The target is SdhE, an FAD assembly factor from Marinicella; the sequence used here may cover just one domain.

Target sequence: METANHDRIGYFRWRCRRGMKELDFVLNGFLDQCWNGLNTEDKKLLDELLEEQDMQLWYWMSGQQQPQDPDINALVKQICAAGYHQK

Its binding site is mostly helical, with nonpolar and aromatic side chains bordered by charged residues and loops. The binder is a 91-residue miniprotein with three helices.

Starting binder sequence: SEEEVRRLELLLEYIRKAVRRVEKGEATSNQMENLITRINFAIIIAIFLIQEVEEDEEMDVKLLIKLNRMLKELKVYLPKVKRILEEFRNQ

A model of the two together, with the target as the first chain:
């Protein structure tokens, strides 16, 4: 049941509403650009990433820290690269 | 908000220092990859803040000019670091 909701973009848009407007913008930009290319494993990884606190996401995206998990690290890089294409 | 602008300013200062180290050959490939991610992030934030200022009832033109200058600077750094990293890997 929850897994089916976790496959919908609306669920992820709700999860991407953070306390920092910069993170909101970056994460929603990623969904706008990349949602149609995400497979089930990608969505599980994104769900895992979004469990982190805002300051941890900030440290990873700003390059102050790198995630130890290489899959999470690659996802963070993809998120930051995708937002670059917005107007 | 002023808090958001200050965070971008601090991030840009770090980027400037890191780019100088890259230009001097003092950065590892991992450090250059991390810097590219940081520059990409700063570009997104600059774009966000420019949009926020443009949508404000009382558009702060001085801030808009400042943010556009920061964005332009970041857009110079991104391909420079990418090119240096590519050259480093090709030896």
């Amino acid at each position: 049941m929850e897994t089916a909701n976790h496959d919908r973009i609306g669920y992820f848009r709700w999860r991407c509403r953070r306390g920092m407007k910069e993170l909101d913008f970056v994460l929603n930009g990623f969904l706008d650009q990349c949602w149609n290319g995400l497979n089930t494993e990608d969505k599980k990884l994104l769900d895992e990433l979004l469990e982190e606190q805002d300051m941890q996401l900030w440290y990873w995206m700003s390059g102050q820290q790198q995630p130890q998990d290489p899959d999470i690290n690659a996802l963070v890089k993809q998120i930051c690269a995708a937002g670059y294409h917005q107007k | 908000s002023e808090e958001e602008v200050r965070r971008l300013e601090l991030l840009l200062e770090y980027i400037r220092k890191a780019v100088r180290r890259v230009e001097k050959g003092e950065a590892t490939s991992n450090q250059m990859e991390n810097l590219i991610t940081r520059i990409n992030f700063a570009i997104i934030i600059a774009i966000f803040l420019i949009q926020e200022v443009e949508e404000d009832e009382e558009m702060d033109v001085k801030l808009l000019i400042k943010l556009n200058r920061m964005l332009k600077e970041l857009k110079v750094y991104l391909p420079k670091v990418k090119r240096i990293l590519e050259e480093f890997r090709n030896q």

All structures and binding outcomes below come from computation, and none has been measured. Each mutant carries one or more replacements in the binder and is compared with the working design, the best one found up to that point.

## Mutant 1

Q: Binder Phe41, in helix 2, sits among the target's Val26, Trp58, Met61, Ser62 and Cys80. What does p.Phe41Tyr do?

A: Predicted affinity decreases sharply, and the mutant cannot be placed reliably on the target. Tyrosine adds only a hydroxyl, which suggests that this largely nonpolar pocket has no room or hydrogen-bond partner for one.

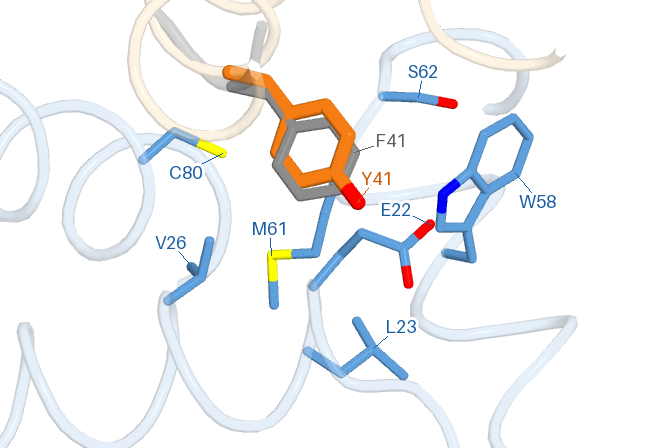
Close-up of p.Phe41Tyr near Val26, Trp58, Met61 and Cys80, with the old side chain gray, the new one orange and target residues blue. The close-ups each come from a single predicted structure, whose polar contacts are dashed; the text follows the consensus of the predictions, so the two can differ.

## Mutant 2

Q: Binder Ile65, in helix 3, has no consistent contact with the target. How does p.Ile65Lys fare?

A: Predicted binding is essentially unchanged, and the replacement is not kept. The lysine makes no lasting contact either, so its charge probably lies too far away to matter.

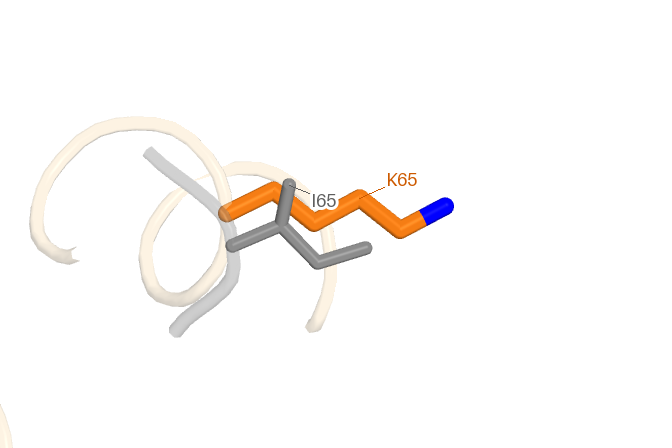
Close-up of p.Ile65Lys, with no target residue near enough to draw.

## Mutant 3

Q: Binder Arg7, in helix 1, lies against the target's Met20 and Trp58 and forms a salt bridge with its Glu22. What follows from p.Arg7Tyr?

A: The mutant is predicted to bind much worse, and its position is uncertain. Arginine offers both a long chain for packing and a positive tip. Tyrosine might supply some packing, but it cannot replace the charge.

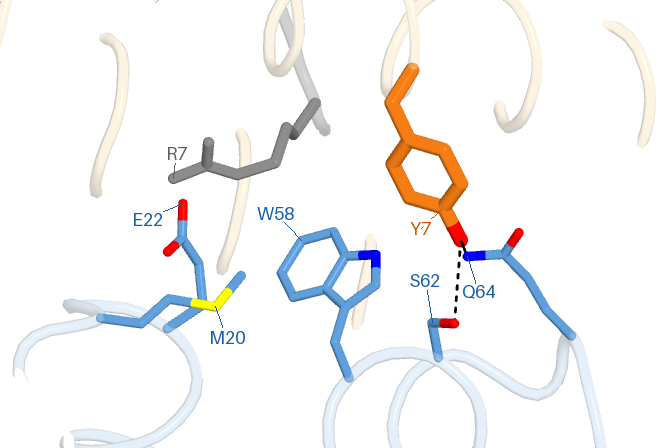
The p.Arg7Tyr replacement beside target Met20, Glu22 and Trp58.

## Mutant 4

Q: Binder Glu4, in helix 1, touches the target's like-charged Glu22, while binder Phe41 occupies the pocket by target Trp58. What happens with p.Glu4Trp and p.Phe41Leu together?

A: Predicted binding is greatly reduced, with no dependable model of the complex. Any relief of charge repulsion may be outweighed by leucine underfilling the pocket, though the bulky tryptophan could also contribute.

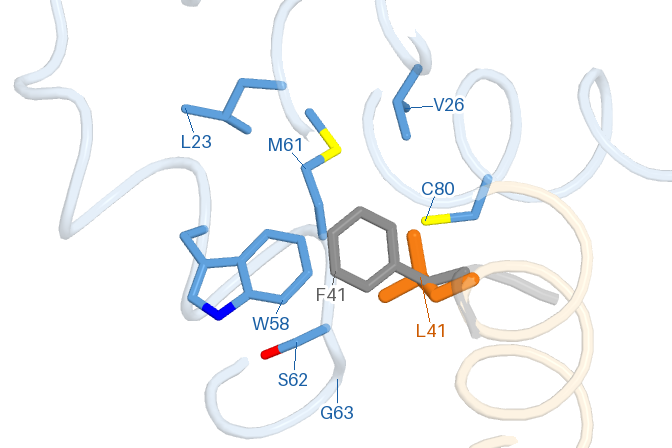
The p.Phe41Leu replacement among target Leu23, Val26, Trp58, Met61 and Cys80.

## Mutant 5

Q: In helix 2, binder Glu33 forms a salt bridge with target Lys77, and binder Asn40 touches target Cys80. What is the effect of p.Glu33Tyr with p.Asn40Gln?

A: The pair is predicted to be very harmful, and no convincing binding mode emerges. Tyrosine gives up the charge pairing and the longer glutamine may crowd the target helix, but their effects cannot be separated.

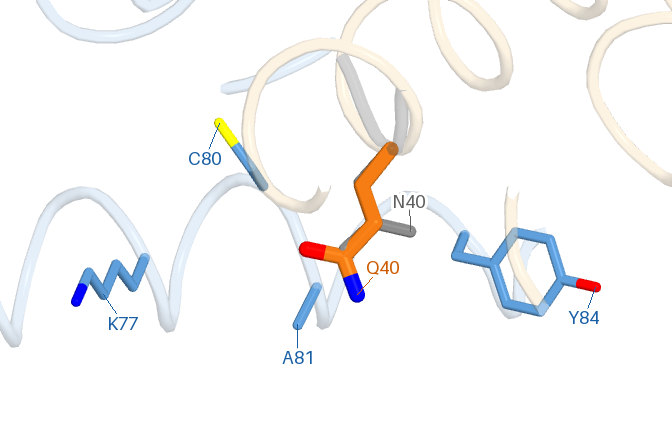
The p.Asn40Gln replacement, overlaid on the working design's pose, near target Lys77, Cys80, Ala81 and Tyr84.

## Mutant 6

Q: Binder Arg7 pairs with target Glu22, and binder Ile44, in helix 2, meets target Phe25, Val26, Cys80 and Gly83. How does p.Arg7Val with p.Ile44Leu compare?

A: Predicted affinity decreases, and the mutant's placement is unreliable. Losing the salt bridge is a plausible cause, given mutant 3. This pair cannot show what the leucine does alone.

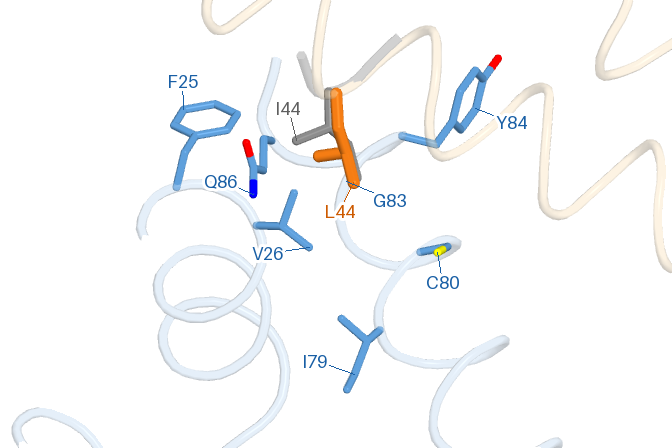
The p.Ile44Leu replacement near target Phe25, Val26, Cys80 and Gly83.

## Mutant 7

Q: Binder Arg7 and Phe41 both touch target Trp58. What comes of combining p.Arg7Val and p.Phe41Val?

A: This is expected to hurt badly, and the model settles on no clear arrangement. The short valines probably leave gaps around that tryptophan, and no charge remains at binder position 7 for target Glu22.

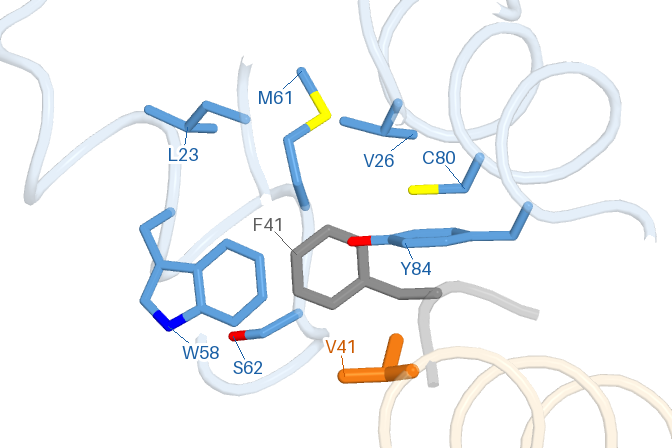
The p.Phe41Val replacement with target Val26, Trp58, Met61 and Cys80.

## Mutant 8

Q: Binder Arg7 contacts target Met20, Glu22 and Trp58, and binder Thr37, in helix 2, rests on target Cys80. What about p.Arg7Phe with p.Thr37Tyr?

A: A large decrease in predicted affinity follows, with no trustworthy pose. Phenylalanine cannot form the salt bridge, and tyrosine may be too large for the threonine's place. Either could be responsible.

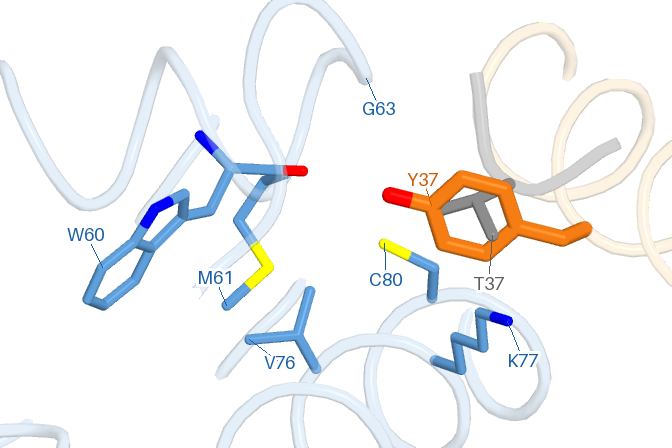
The p.Thr37Tyr replacement near target Met61, Val76, Lys77 and Cys80.

## Mutant 9

Q: Binder Arg7 reaches target Glu22, and binder Phe41 lies between target Val26 and Met61. How do p.Arg7Asn and p.Phe41Leu perform together?

A: The mutant is predicted to bind far worse, and its contacts cannot be assigned. Asparagine is polar but short and neutral, while leucine is nonpolar but lacks the flat ring. Each likely preserves too little of the original chemistry.

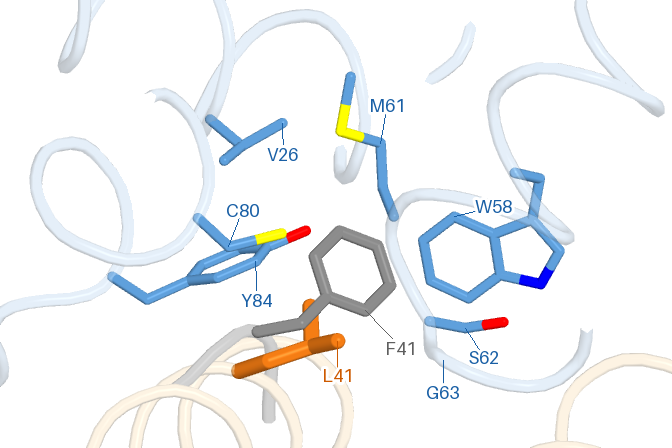
The p.Phe41Leu replacement beside target Val26, Trp58, Met61 and Ser62.

## Mutant 10

Q: Neither binder Tyr14, in helix 1, nor binder Arg89, in helix 3, touches the target consistently. What do p.Tyr14Leu and p.Arg89Glu do?

A: Predicted binding is improved, and this mutant becomes the working design. Binder Leu14 now rests against target Gln64, while binder Glu89 stays out of contact. Leucine may fit better beside that loop, but an indirect effect of the charge reversal cannot be excluded.

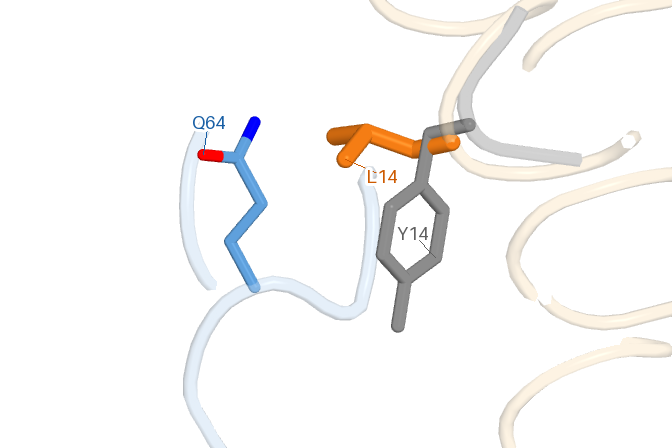
The p.Tyr14Leu replacement next to target Gln64.

## Mutant 11

Q: Binder Arg7 pairs with target Glu22, and binder Phe48, in helix 2, covers target Lys21, Glu22 and Phe25. What results from p.Arg7Asp with p.Phe48Trp?

A: Predicted binding is severely reduced, leaving the complex poorly defined. Aspartate likely turns attraction to the target glutamate into repulsion. Whether the larger ring would be tolerated alone is unknown.

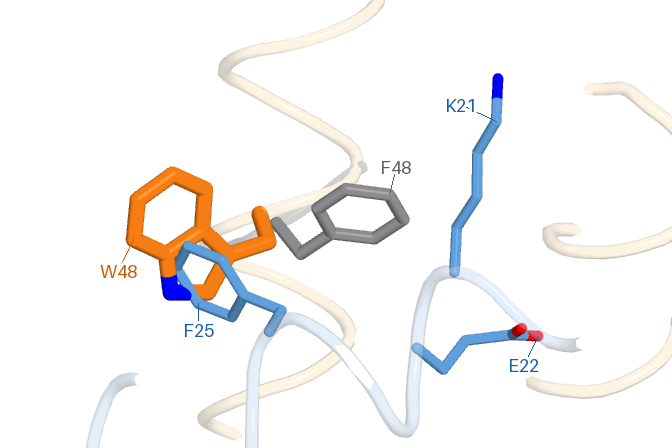
The p.Phe48Trp replacement, overlaid on the working design's pose, by target Lys21, Glu22 and Phe25.

## Mutant 12

Q: Binder Leu11, in helix 1, touches target Ser62, and binder Asn34, in helix 2, hydrogen-bonds to the backbone of target Gly63. How does p.Leu11Val with p.Asn34Ala fare?

A: The pair is predicted to be harmful. Binder Val11 meets target Trp58 instead, and binder Ala34 has no stable partner. Binder Asn40 also loses target Cys80, and binder Ile44 loses target Val26, suggesting that trimming these side chains shifts the wider interface.

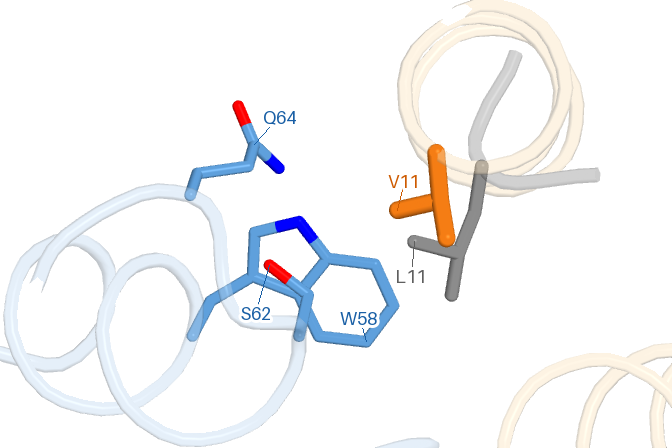
The p.Leu11Val replacement near target Trp58, Ser62 and Gln64.

## Mutant 13

Q: Binder Ile44 now contacts target Phe25, Val26, Cys80, Gly83 and Tyr84. What does p.Ile44Leu do alone?

A: Predicted affinity increases, and the leucine joins the working design. It keeps target Val26, Cys80 and Gly83 but leaves the aromatic residues, while binder Asn40 gains target Ala81. Leucine branches farther from the backbone, which may let the helix seat better. The loss in mutant 6 therefore probably came from p.Arg7Val.

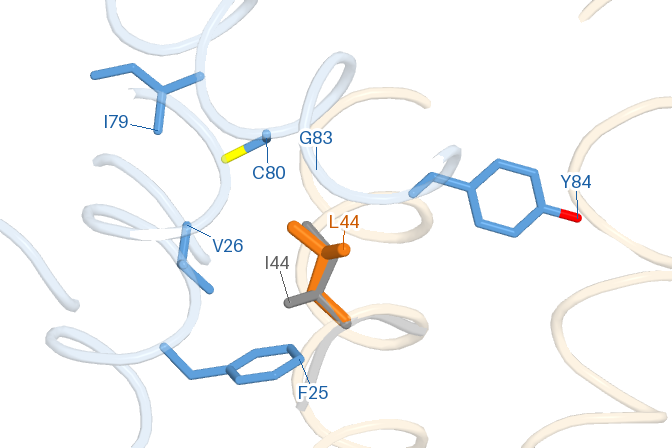
The p.Ile44Leu replacement among target Phe25, Val26, Cys80, Gly83 and Tyr84.

## Mutant 14

Q: Binder Phe41 is now surrounded by target Leu23, Val26, Trp58, Met61, Ser62 and Cys80. What is the effect of p.Phe41Val alone?

A: It is expected to hurt greatly, and no reliable complex results. Being nonpolar is apparently not enough here, since valine probably cannot reach far enough into the pocket.

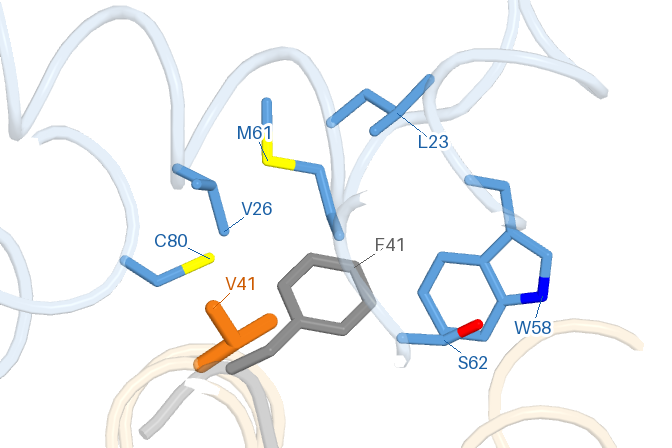
The p.Phe41Val replacement facing target Leu23, Val26, Trp58 and Met61.

## Mutant 15

Q: Binder Leu14 leans on target Gln64, and binder Phe41 sits in the pocket by target Trp58. What follows from p.Leu14Lys with p.Phe41Asn?

A: Predicted affinity decreases steeply, and the binding mode is unresolved. A small polar amide in a nonpolar pocket could explain this by itself, so little can be said about the lysine.

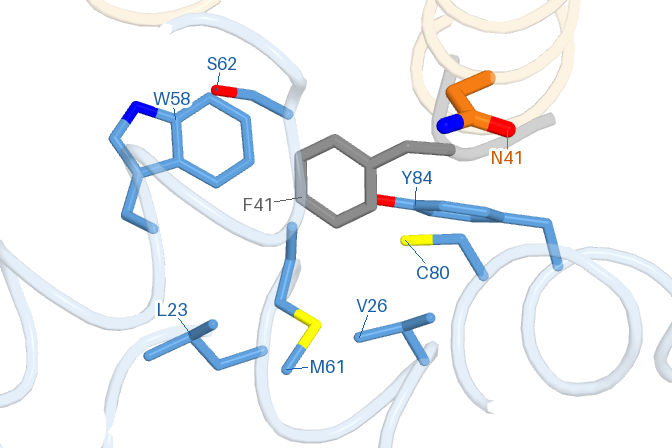
The p.Phe41Asn replacement among target Leu23, Val26, Trp58 and Cys80.

## Mutant 16

Q: Binder Arg38, in helix 2, touches target Ser62 and hydrogen-bonds to the backbone there and at target Gly63. Binder Phe48 lies over target Lys21, Glu22 and Phe25. What happens with p.Arg38Ala and p.Phe48Tyr?

A: The mutant is predicted to bind much better and becomes the working design. Binder Ala38 still touches target Ser62, without the hydrogen bonds, and binder Tyr48 keeps the old ring's partners. Binder Asn30 gains a hydrogen bond to target Gln66, and binder Thr37 exchanges target Lys77 for Met61. Alanine may let the helix settle closer, and a hydroxyl may suit the charged rim, but neither replacement is tested alone.

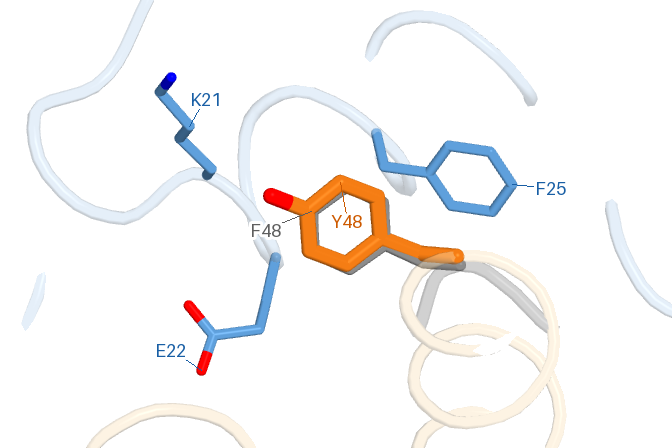
The p.Phe48Tyr replacement against target Lys21, Glu22 and Phe25.

## Mutant 17

Q: Binder Ile47, in helix 2, touches target Phe25. How does p.Ile47Tyr compare?

A: It is predicted to be harmless but brings no clear gain, so isoleucine stays. The tyrosine holds no regular contact with the target, suggesting that this edge position contributes little.

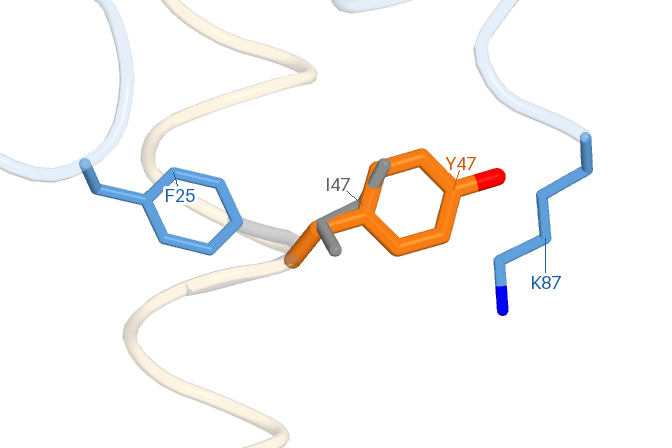
The p.Ile47Tyr replacement near target Phe25 and Lys87.

## Mutant 18

Q: Binder Phe41 still occupies the pocket lined by target Leu23, Val26, Trp58 and Met61. What does p.Phe41His do?

A: Predicted binding is drastically reduced, and the mutant has no well-defined placement. Histidine retains a flat ring, but a smaller and more polar one. The pocket seems to need both the size and the nonpolar character of phenylalanine.

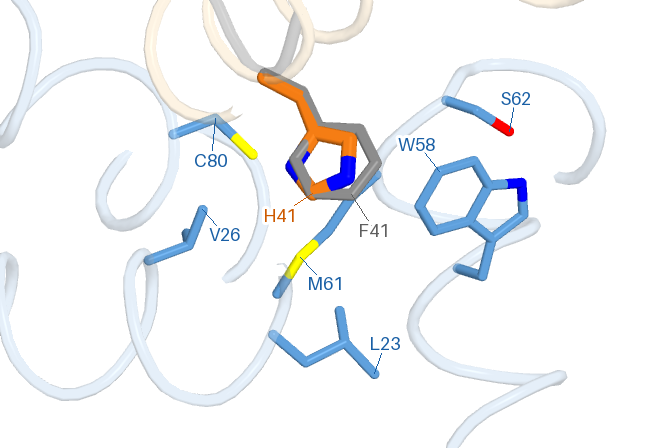
The p.Phe41His replacement, overlaid on the working design's pose, among target Leu23, Val26, Trp58 and Met61.

## Mutant 19

Q: In helix 2, binder Asn40 touches target Cys80 and Ala81, and binder Ile45 touches target Glu22 and Trp58. What comes of p.Asn40Pro with p.Ile45Arg?

A: The combination is predicted to be very harmful, with no credible pose. Proline probably distorts the main binding helix, and arginine may fit poorly in the isoleucine's place despite the nearby glutamate. Their shares are unknown.

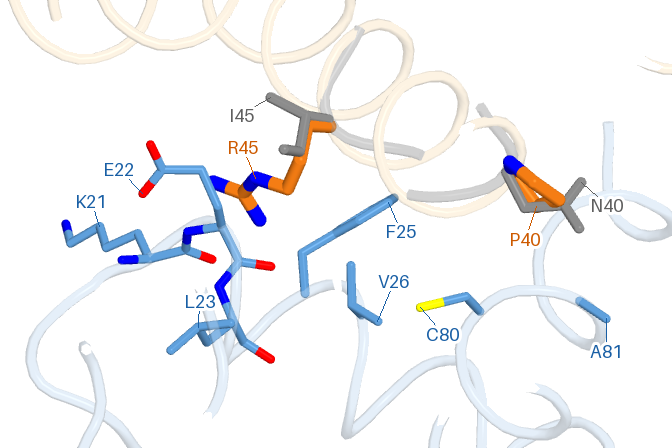
The p.Asn40Pro and p.Ile45Arg replacements, overlaid on the working design's pose, near target Glu22, Phe25, Cys80 and Ala81.

## The final design

The best design overall is mutant 16, which carries p.Tyr14Leu, p.Arg38Ala, p.Ile44Leu, p.Phe48Tyr and p.Arg89Glu. It is predicted to bind far better than the starting design, and its interface is modelled with confidence.

Final binder sequence: SEEEVRRLELLLELIRKAVRRVEKGEATSNQMENLITAINFAILIAIYLIQEVEEDEEMDVKLLIKLNRMLKELKVYLPKVKRILEEFENQ

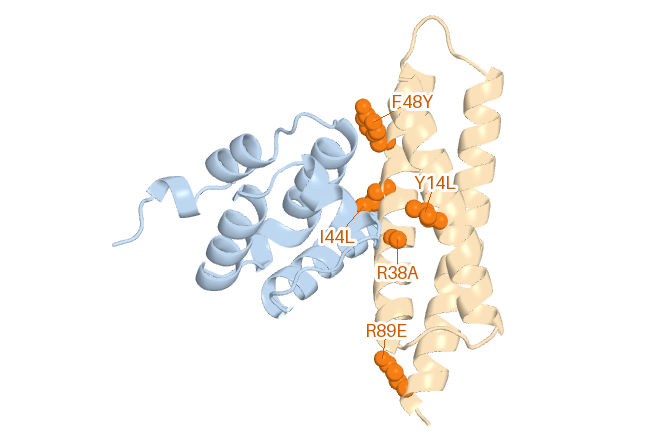
The whole final complex, with the target pale blue, the binder pale orange and side chains that differ from the start shown as orange spheres.

## What this target wants from a binder

The predictions favor an interface built on binder helix 2, with Phe41 in the pocket formed by target Leu23, Val26, Trp58, Met61, Ser62 and Cys80. From helix 1, they favor Arg7, which combines packing on target Met20 and Trp58 with a salt bridge to target Glu22. Every mutant that alters either position is predicted to bind worse.

Leucine is preferred to isoleucine at binder position 44, against target Val26, Cys80 and Gly83. A small Ala38 beside target Ser62 and an aromatic Tyr48 on the charged rim are favored as a pair, as are binder Leu14 and Glu89. Binder positions 47 and 65 tolerate the replacements tried.

The predictions argue against smaller or more polar side chains at binder position 41 and against losing the arginine at position 7. On weaker evidence from paired replacements, they also favor keeping binder Leu11, Glu33, Asn34, Thr37, Asn40 and Ile45, and avoiding proline in the middle of helix 2.